Student: Our target is an Asp23/Gls24 family envelope stress response protein from Tissierellia, though the chain may be just one domain of it. Here is the target: MNKNKFENGSIKISNDIFYMITAMATIEVEGVKSIVGVPSDAEKINAKNSKKGIEINFLESGIEISVKVSVEYGQKLEEIVKKIQENIKLKVEVMTSIKVLGVNICIESVEK
The starting binder is an antibody Fv, with its heavy chain (HC) and light chain (LC) each numbered sequentially: VH: QVQLLESGAVLARPGTSVKISCKASGFTFIFYDMHWVKQRPGQGLEWIGGNTALVERTMYDPKFQGRVTITADTSTSTVFMELSSLRSEDTAVYYCARIGLMYLNYWGQGTLVTVSS VL: DIQMTQSPSSLSASVGDRVTITCKASQDVSFAYSWYQQKPEKAPKSLIYYTDRLTDGVPSRFSGSGSGTDYTLTISSLQPEDFATYYCLQLGINYATFGGGTKVEIK

In silico complex, binder last:
């Protein structure tokens, strides 16, 4: 299902890895405070807690990702959403070779 | 703060191997690709390969495939590059770099490898 | 077999000049494009990511643009500290490719 054909064989990637990559790709964008329900400290993010603010729909042709975030006050919302979407798509596709069909970002709060 | 600290300069004979290291600190090591970049004296940058510890994936430029091995030790947050069958054209500075936001956002100081003719 | 052709390989310019450096990918694929500055005996420093986004601390006189196979780094008014070698990078799923570099020298 989530097979990766980079070398002399298939690399099997668990679905949990997609949540962890998505979480990391989201919080590394400047201006993101946190993913709702996920620790803001990257060192605390694990397979369990990364799923709380992230939904992933695994389809035959790729995946759809939805993320709920809290952003810093004073950010241009359209710009930060685009940065998050781009970083998630590219990081997931580069690391896993699985196509990202779309990324939906919901800004739940703006915090000081 | 993010820091990449590479191992010291190496003097090697043709036909031997060298293994150099890059110790990472200030970030969660397994979430970032670690790449190696070669630069011969007076010449441009040349990508060698990269390693993603989280998915245990390693990539190589075809020019180096078969002579280079990139590994990682997650317990020490260290990535290694071993280059075998050394030739004079392998004399270069070797940089490690981290990928973030899909670019090489942090660089090591470079490791000079000199292959004596 | 993807290549990045960077031009010119060198140029001479004066302080205040507008400088344009181009990179052309051999194939139109969806990759991430970035630009780097390198001074002698120093590690490269990142300038631009995602084609046109400035990295932190990079002056606004630097800008990037491009689409498809053609990508450009522009320095709107060259400063003394900008004399360096510049590289583009195409980063993809299984590999990366640097352009050959552009040395910007004092005229």
């Amino acid at each position: 299902m989530n097979k990766n054909k980079f070398e002399n064989g298939s690399i099997k990637i668990s679905n949990d890895i997609f949540y962890m990559i998505t979480a990391m790709a989201t919080i590394e964008v400047e201006g993101v405070k946190s993913i709702v329900g996920v620790p803001s400290d990257a060192e605390k993010i694990n397979a369990k807690n990364s799923k709380k603010g992230i939904e992933i729909n695994f389809l035959e042709s790729g995946i759809e990702i939805s993320v709920k975030v809290s952003v810093e006050y004073g950010q241009k919302l359209e710009e930060i959403v685009k940065k998050i979407q781009e970083n998630i798509k590219l990081k997931v596709e580069v690391m896993t070779s699985i196509k990202v069909l779309g990324v939906n970002i919901c800004i739940e709060s703006v915090e000081k | 703060q993010v820091q990449l600290l590479e191992s010291g300069a190496v003097l090697a004979r043709p036909g031997t191997s060298v293994k150099i290291s890059c110790k990472a600190s200030g970030f969660t090591f397994i979430f970032y690709d670690m790449h190696w970049v070669k630069q011969r004296p007076g010449q441009g940058l040349e990508w060698i390969g990269g390693n993603t510890a989280l998915v245990e994936r390693t990539m190589y430029d075809p020019k180096f495939q078969g002579r280079v091995t990139i590994t990682a030790d997650t317990s020490t947050s260290t990535v290694f590059m071993e280059l075998s069958s050394l030739r004079s054209e392998d004399t270069a500075v070797y940089y490690c770099a981290r990928i973030g936001l899909m670019y090489l956002n942090y660089w090591g100081q470079g490791t000079l490898v000199t292959v004596s003719s | 077999d993807i290549q990045m052709t960077q031009s010119p390989s060198s140029l001479s310019a004066s302080v205040g000049d507008r400088v344009t450096i181009t990179c052309k990918a051999s194939q139109d694929v969806s990759f991430a494009y970035s630009w780097y500055q390198q001074k002698p005996e120093k590690a490269p420093k990142s300038l631009i990511y995602y084609t046109d986004r400035l990295t932190d601390g990079v002056p606004s006189r630097f800008s990037g643009s491009g689409s498809g196979t053609d990508y450009t780094l522009t320095i709107s008014s060259l400063q003394p500290e900008d004399f360096a070698t510049y590289y583009c990078l195409q980063l993809g799923i299984n590999y990366a490719t640097f352009g050959g570099g552009t040395k910007v020298e004092i005229k």
What does the binding site look like?

Tutor: It is mostly helical and mixes two characters. Ile17, Met20, Ile21 and Met24 are greasy, as are Leu90, Val94 and Met95, while Lys82, Lys83, Glu86, Lys91 and Glu93 bring charge. In the starting model, HC Phe31 packs against target Met20 and Met24, HC Arg57 hydrogen-bonds to the backbone of target Val94 and Met95, and LC Arg53 forms a salt bridge with target Glu86. Keep in mind that the structures are models and every change in binding here is predicted, not measured.

Student: Let's start in CDR-H1. Does HC T28V reduce the binder's predicted affinity for the target?

Tutor: Yes, predicted affinity seems to decrease, so the starting design remains the running best. HC Thr28 only grazes target Ala42 and Glu43. With valine there, the model gives no pose reliable enough to read, so the contacts don't explain the loss.

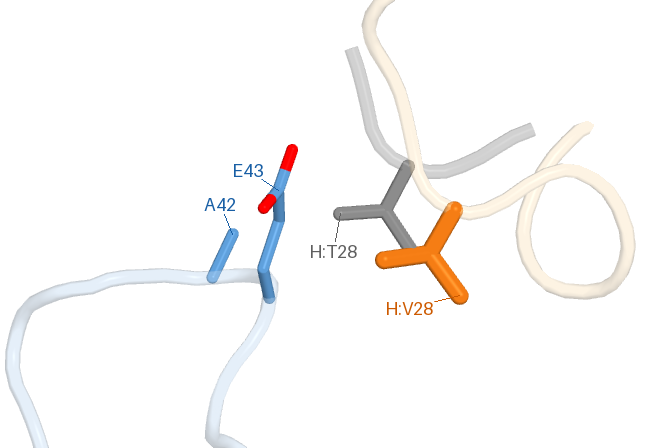
HC T28V near target Ala42 and Glu43, with the old side chain in gray, the new one in orange and the target's residues in blue. Each close-up shows one of several predicted models, with close polar atoms joined by dashes; the text follows the consensus of the predictions, so the two can differ.

Student: Next is a design with four mutations, HC D33S + HC T52N + HC R57I + LC R53E. For predicted binding, is it an upgrade or a downgrade?

Tutor: A downgrade, by prediction, and it is set aside. HC Asp33 makes little contact and HC Thr52 packs on target Met95. The two arginines do more: HC Arg57 bonds to the backbone of target Val94 and Met95 and packs on Phe6, while LC Arg53 pairs with Glu86. The new pose is too uncertain to show what replaces all this. One plausible inference is that R53E hurts by setting a negative charge near Glu86, but nothing here separates the four mutations.

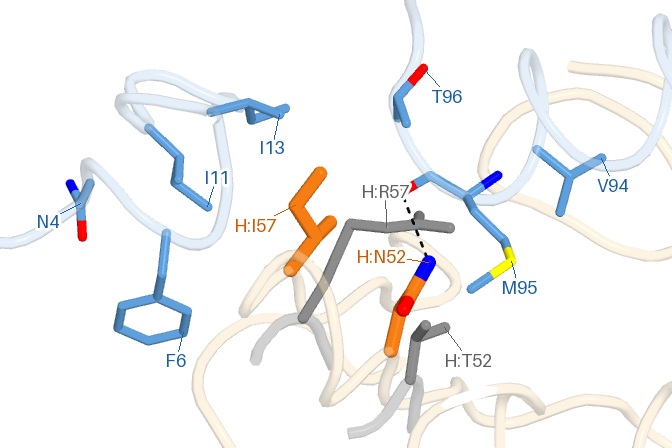
HC R57I and HC T52N, with target Phe6, Val94 and Met95 among the residues drawn.

Student: Now HC D33I, on its own. Is predicted binding impaired?

Tutor: Not at all; it's predicted to be enhanced, and this design becomes the running best. HC Asp33 lies beside target Val94 and Met95 with hardly any contact, whereas Ile33 packs on both. The likely reason is polarity: a greasy side chain suits greasy neighbors better than a charged one. The gain comes even though HC Tyr32 loses its hydrogen bond to target Glu28.

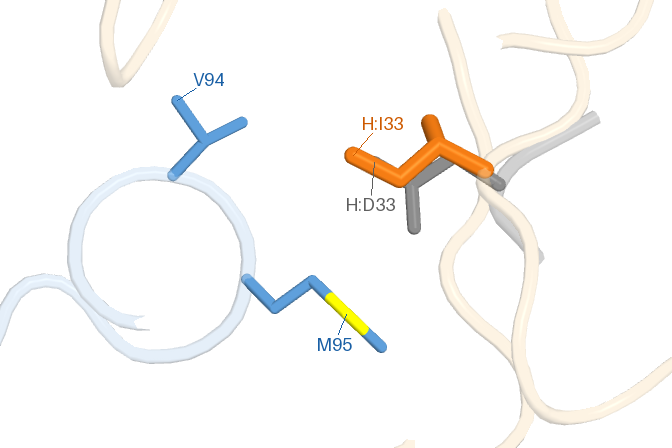
HC D33I beside target Val94 and Met95.

Student: What if that position becomes larger and aromatic? What's the predicted verdict on HC I33W?

Tutor: Unfavorable: weaker predicted binding, so Ile33 stays. Trp33 still packs on target Val94 and Met95, and even adds a hydrogen bond to the backbone of Val94. Elsewhere, however, HC Val55 loses its packing on Ile17 and HC Leu101 loses its packing on Glu28. Perhaps the bulk of tryptophan disturbs its neighbors, though that is an inference.

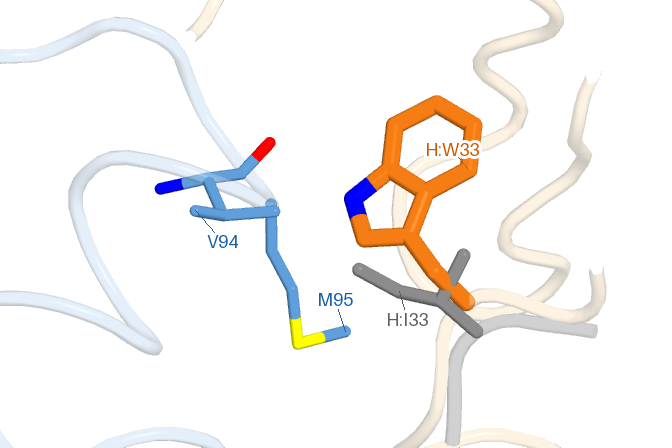
HC I33W beside target Val94 and Met95.

Student: Back to position 28, this time paired with a light-chain change: HC T28I + LC S30T. Does the pair reduce predicted affinity?

Tutor: No, predicted affinity seems steady, and the running best is unchanged. In the current pose HC Thr28 hydrogen-bonds to the backbone of target Glu43. Ile28 gives that up and packs on Ala42 and Glu43 instead, which may be an even trade. LC Ser30 hardly meets target Leu90, and Thr30 makes no lasting contact.

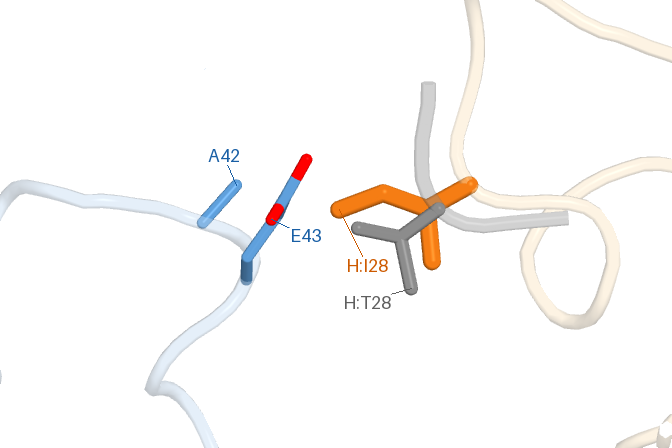
HC T28I near target Ala42 and Glu43.

Student: On to CDR-H3. Is HC L101V predicted to be an upgrade or a downgrade?

Tutor: Neither; a sideways move in the predictions, and it isn't carried forward. HC Leu101 packs on target Glu28 and makes a backbone hydrogen bond to it. Val101 loses that bond but packs on Glu28, Val29 and Asn87. The whole pose shifts, with some contacts gained and others lost, which fits a neutral result.

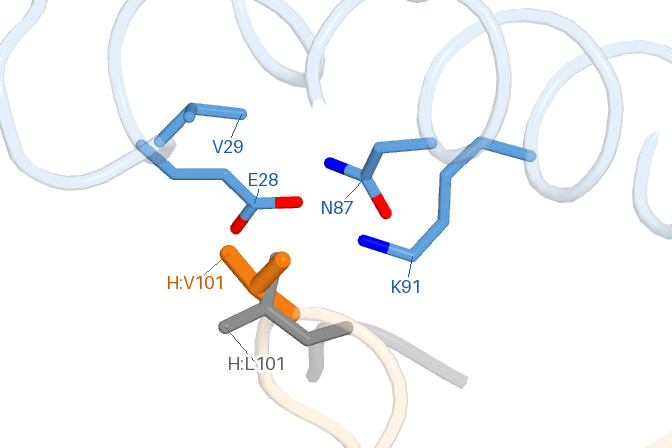
HC L101V near target Glu28, Val29, Asn87 and Lys91.

Student: HC Phe31 sits among the target's methionines. Is predicted binding impaired by HC F31N?

Tutor: Yes, and by a wide margin, so Phe31 stays. It packs on target Met20, Met24, Ala42 and Ile45, and its backbone hydrogen-bonds to Lys91. With asparagine the model no longer settles on a trustworthy pose. A small polar side chain is probably a poor substitute for an aromatic ring on such a greasy patch.

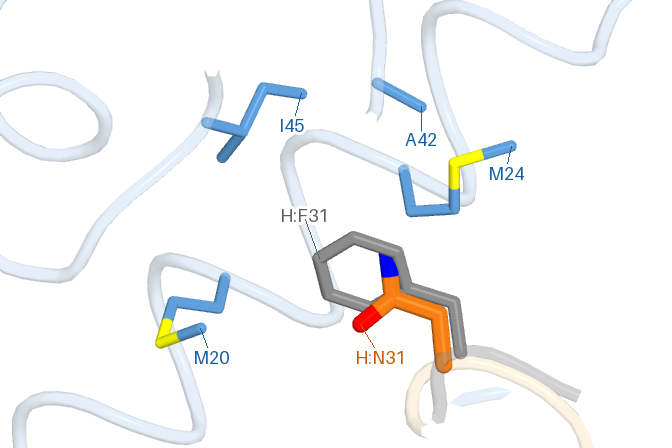
HC F31N, laid onto the earlier design's pose, near target Met20, Met24, Ala42 and Ile45.

Student: The next design revisits two positions and adds two more: HC T28V + HC L101V + LC R53S + LC I93V. What's the predicted verdict?

Tutor: Favorable: much stronger predicted binding, and all four mutations enter the running best. HC Val28 packs on target Ala42 and Glu43, and HC Val101 on Glu28, Val29 and Asn87. LC Ser53 gives up arginine's salt bridge with Glu86 for a hydrogen bond to Lys83. LC Val93 packs on Glu93 and Val94, where Ile93 packed on Ser97.

Student: Which of them earns the credit?

Tutor: We can't say. L101V alone was neutral on this same background, and T28V alone looked worse on the original one, before D33I. The gain may lie in the light chain or in the combination.

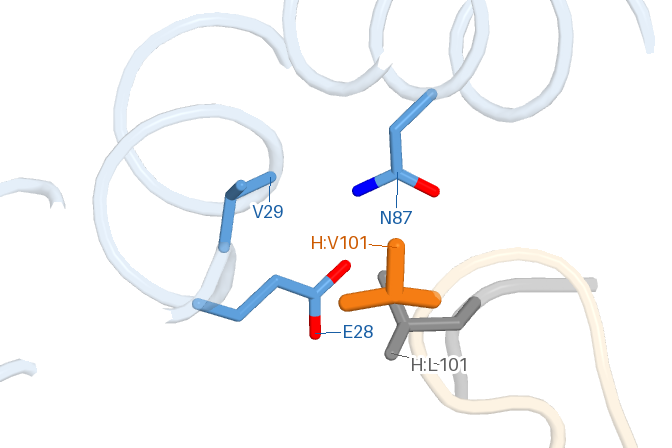
HC L101V near target Glu28, Val29 and Asn87.

Student: Staying with the light chain, does LC Y49G + LC S53P reduce predicted affinity?

Tutor: Yes, predicted affinity seems to decrease, and the design is dropped. LC Tyr49 packs on target Lys83 and LC Ser53 hydrogen-bonds to it; neither replacement keeps a lasting contact. LC Asp52 picks up a salt bridge with Lys83, but that doesn't rescue the prediction. Glycine has no side chain to pack, and proline's cannot hydrogen-bond, so both losses make sense, though their shares are unknown.

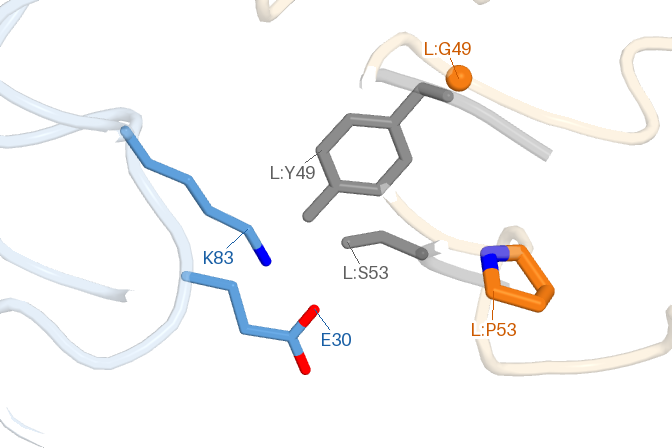
LC Y49G and LC S53P near target Glu30 and Lys83.

Student: And HC L54I + HC V101Y: a predicted upgrade or downgrade?

Tutor: A downgrade, by prediction; Leu54 and Val101 stay. HC Ile54 keeps target Ile17 and Ile21 and adds Met20, so its own contacts look sound. HC Tyr101 packs on Val29, Lys83 and Asn87 but loses Glu28. Meanwhile, LC Tyr49 and LC Ser53 both lose their contacts with Lys83. Tyrosine's size may be crowding them out, but the pair can't prove it.

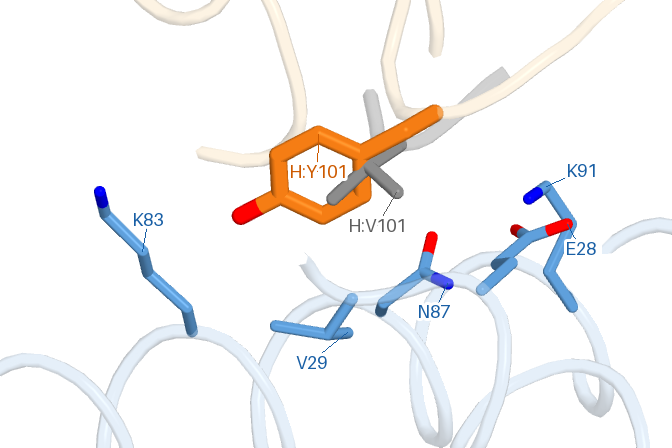
HC V101Y near target Glu28, Val29, Lys83, Asn87 and Lys91.

Student: What about a large aromatic at the light-chain serine? Is predicted binding impaired by LC S53F?

Tutor: Yes, it's predicted to be impaired, and Ser53 is kept. Phe53 packs on target Glu79 and Lys83 but cannot make serine's hydrogen bond to Lys83. LC Tyr50 also loses its packing on Lys83, although LC Tyr49 gains a hydrogen bond there. A greasy ring is probably a weak match for these charged residues.

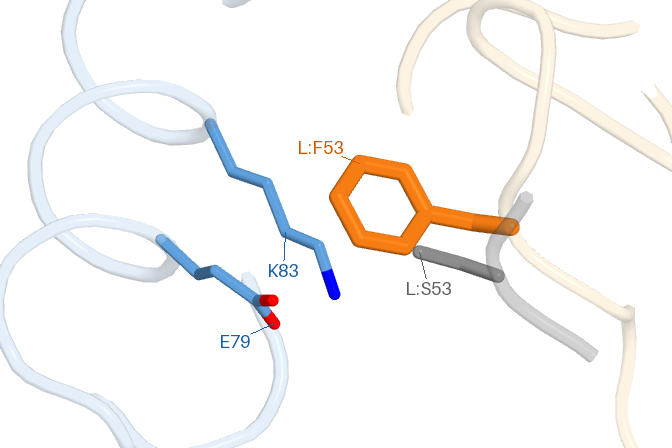
LC S53F near target Glu79 and Lys83.

Student: Position 33 again, with a different aromatic. What's the predicted verdict on HC I33Y?

Tutor: Unfavorable: far weaker predicted binding, so Ile33 holds its place. Ile33 packs on target Lys91, Val94 and Met95; Tyr33 keeps only Val94. HC Tyr32, Val55 and Met59 each lose a contact as well. As with tryptophan, size is a reasonable suspect.

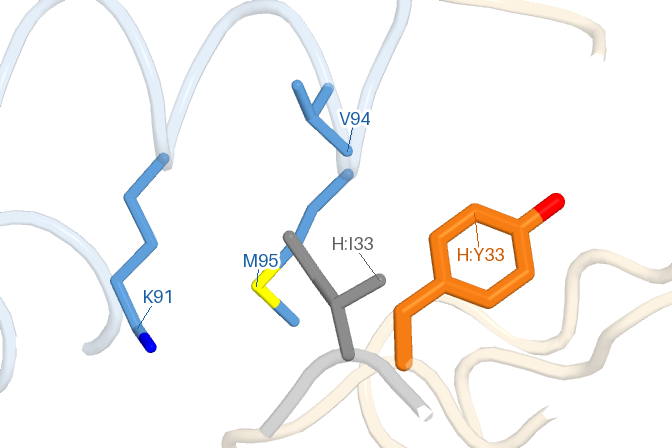
HC I33Y near target Lys91, Val94 and Met95.

Student: In CDR-H2, does HC T52A reduce predicted affinity?

Tutor: No, predicted affinity seems to increase, and Ala52 joins the running best. Both Thr52 and Ala52 pack on target Met95, and HC Val55 even loses its packing on Ile17. The contact list therefore doesn't account for the gain. Losing a polar hydroxyl beside a greasy methionine may help.

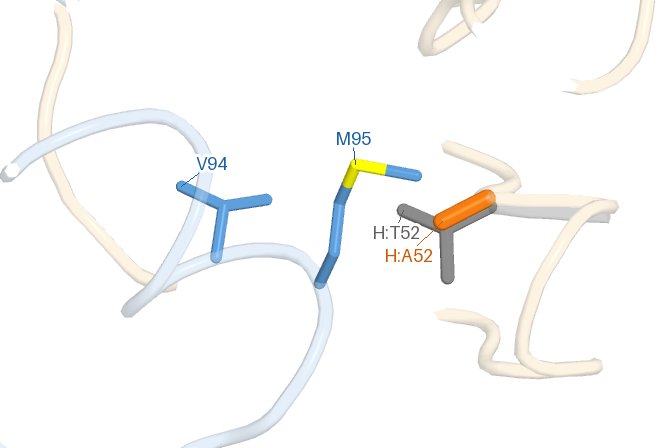
HC T52A near target Val94 and Met95.

Student: Then HC Y32L + HC G100S. Is the pair a predicted upgrade or downgrade?

Tutor: A steep downgrade, by prediction, so both original residues remain. HC Tyr32 packs on target Met24, and the backbone of HC Gly100 hydrogen-bonds to Lys91. Both contacts vanish, and HC Val101 also comes away from Glu28 and Val29. Serine's added side chain may not fit where glycine did, but the two mutations aren't separated.

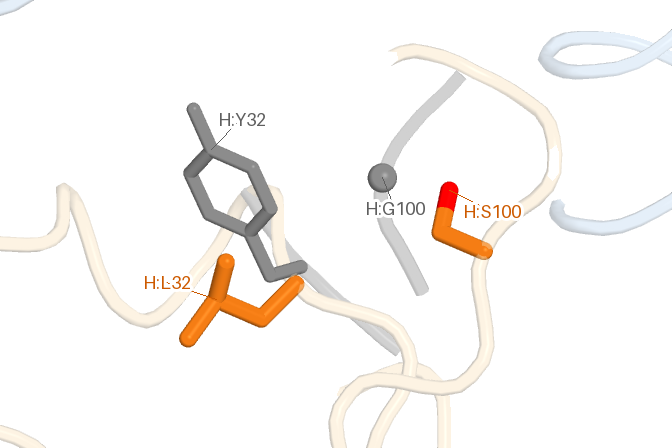
HC G100S and HC Y32L, with the old binder laid onto the new pose and no target residue close enough to be drawn.

Student: Now two leucines in CDR-H3, HC I99L + HC M102L. Is predicted binding impaired?

Tutor: Not at all; it's predicted to be enhanced, and both leucines are carried forward. HC Ile99 hardly meets target Lys91, while Leu99 packs on it. HC Leu102 keeps methionine's packing on Glu86, Asn87 and Leu90, losing only Lys83. LC Phe31 also gains packing on Leu90 and Glu93. The new Lys91 contact may contribute, though the pair shares the credit.

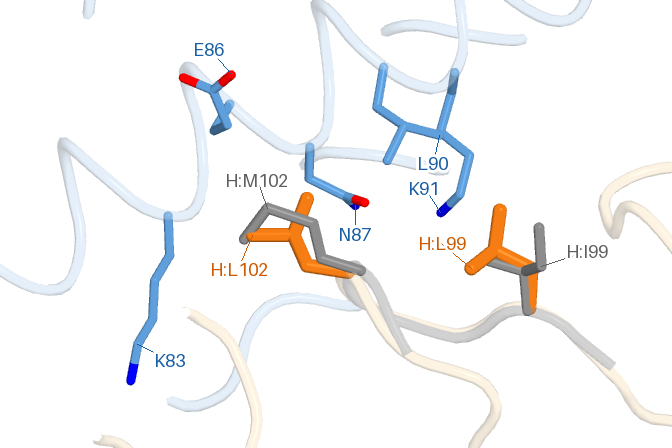
HC M102L and HC I99L near target Lys83, Glu86, Asn87, Leu90 and Lys91.

Student: Another group of four: HC L99A + HC G100N + LC F31W + LC Y50H. What's the predicted verdict?

Tutor: Unfavorable: weaker predicted binding, and none is kept. HC Leu99 packs on target Lys91, and Gly100's backbone bonds to it. LC Phe31 packs on Glu86, Lys89, Leu90 and Glu93, and LC Tyr50 on Lys82, Lys83 and Glu86. The pose moves and all four replacements lose lasting contact. Alanine is probably too short to replace leucine, but no single mutation can be blamed.

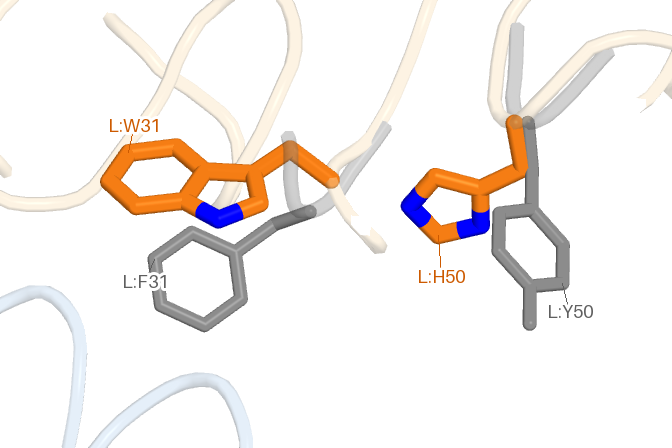
LC F31W and LC Y50H, with the old binder laid onto the new pose and no target residue close enough to be drawn.

Student: With target Glu86 so close, a positive charge sounds tempting. Does HC L102K reduce predicted affinity?

Tutor: Yes, predicted affinity seems to fall sharply, and Leu102 stays. Lys102 does form the salt bridge with target Glu86, and still packs on Glu86 and Leu90, but it loses Asn87. LC Tyr49 also loses a hydrogen bond to Lys83. Burying a charge beside Leu90 probably costs more than the new pairing returns.

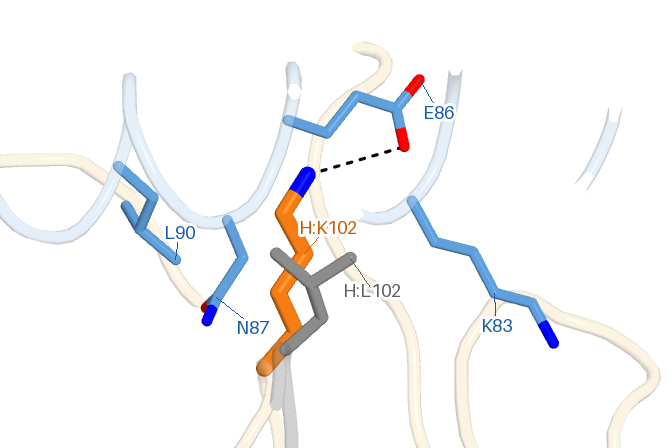
HC L102K near target Lys83, Glu86, Asn87 and Leu90.

Student: And LC F31Y, which adds only a hydroxyl: a predicted upgrade or downgrade?

Tutor: Neither; a sideways move in the predictions, so Phe31 stays. Tyr31 keeps all the packing on target Glu86, Lys89, Leu90 and Glu93 and adds a hydrogen bond to Glu93. That bond brings no clear gain, perhaps because the ring already does most of the work.

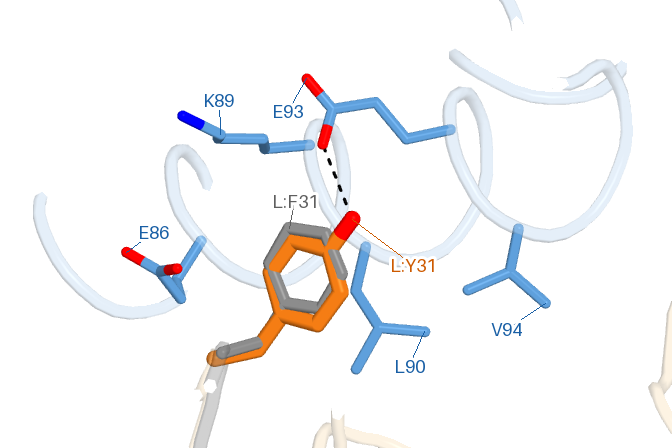
LC F31Y near target Glu86, Lys89, Leu90, Glu93 and Val94.

Student: So where does the running best end up?

Tutor: The overall best carries HC T28V + D33I + T52A + I99L + L101V + M102L and LC R53S + I93V. Its predicted binding is far better than the start's, and its modelled interface is confident. Whether it really binds is unknown.
The final design: VH: QVQLLESGAVLARPGTSVKISCKASGFVFIFYIMHWVKQRPGQGLEWIGGNAALVERTMYDPKFQGRVTITADTSTSTVFMELSSLRSEDTAVYYCARLGVLYLNYWGQGTLVTVSS VL: DIQMTQSPSSLSASVGDRVTITCKASQDVSFAYSWYQQKPEKAPKSLIYYTDSLTDGVPSRFSGSGSGTDYTLTISSLQPEDFATYYCLQLGVNYATFGGGTKVEIK

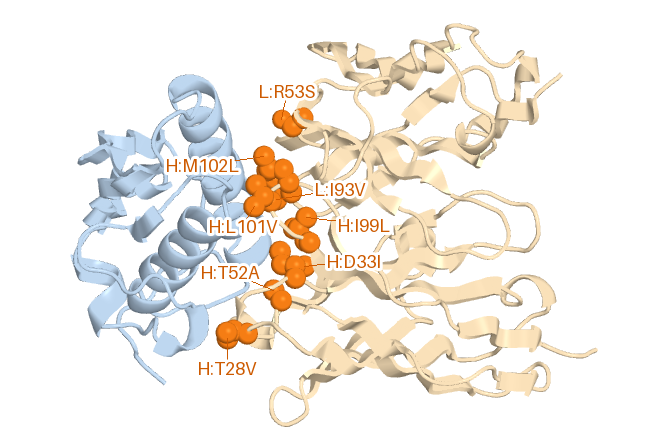
The whole final complex, with the target in pale blue, the binder in pale orange and the side chains that differ from the start as orange spheres.

Student: What does this target want from a binder?

Tutor: On the heavy chain, the predictions favor greasy side chains of the right size. Phe31 is the anchor on target Met20, Met24 and Ile45, and asparagine fails there. Position 33 wants isoleucine against Val94 and Met95, not aspartate, tryptophan or tyrosine. Position 52 favors small alanine. Leu102 suits the patch around Leu90, where lysine fails despite its salt bridge. Position 28 accepts valine or isoleucine in the improved background, and valine at 101 serves about as well as leucine.

Student: And the light chain?

Tutor: There the predictions favor a phenylalanine or tyrosine at 31, packing around Leu90 and Glu93, and a small polar serine at 53, facing Lys83, rather than phenylalanine. Tyr49 and Tyr50 also cover the lysines, and are best kept.

Student: Where should I be less sure?

Tutor: Wherever mutations came together. Keeping HC Tyr32, Gly100, Leu99 and Arg57 is sensible, but their value was never isolated. One loose end also remains: LC Asp56 sits near target Glu30, like charge facing like, and no design changes it. Overall, the predictions favor fitted greasy contacts on the helices and polar or aromatic ones at the lysines, and they warn against oversized rings at HC position 33 and against charge in the greasy patches.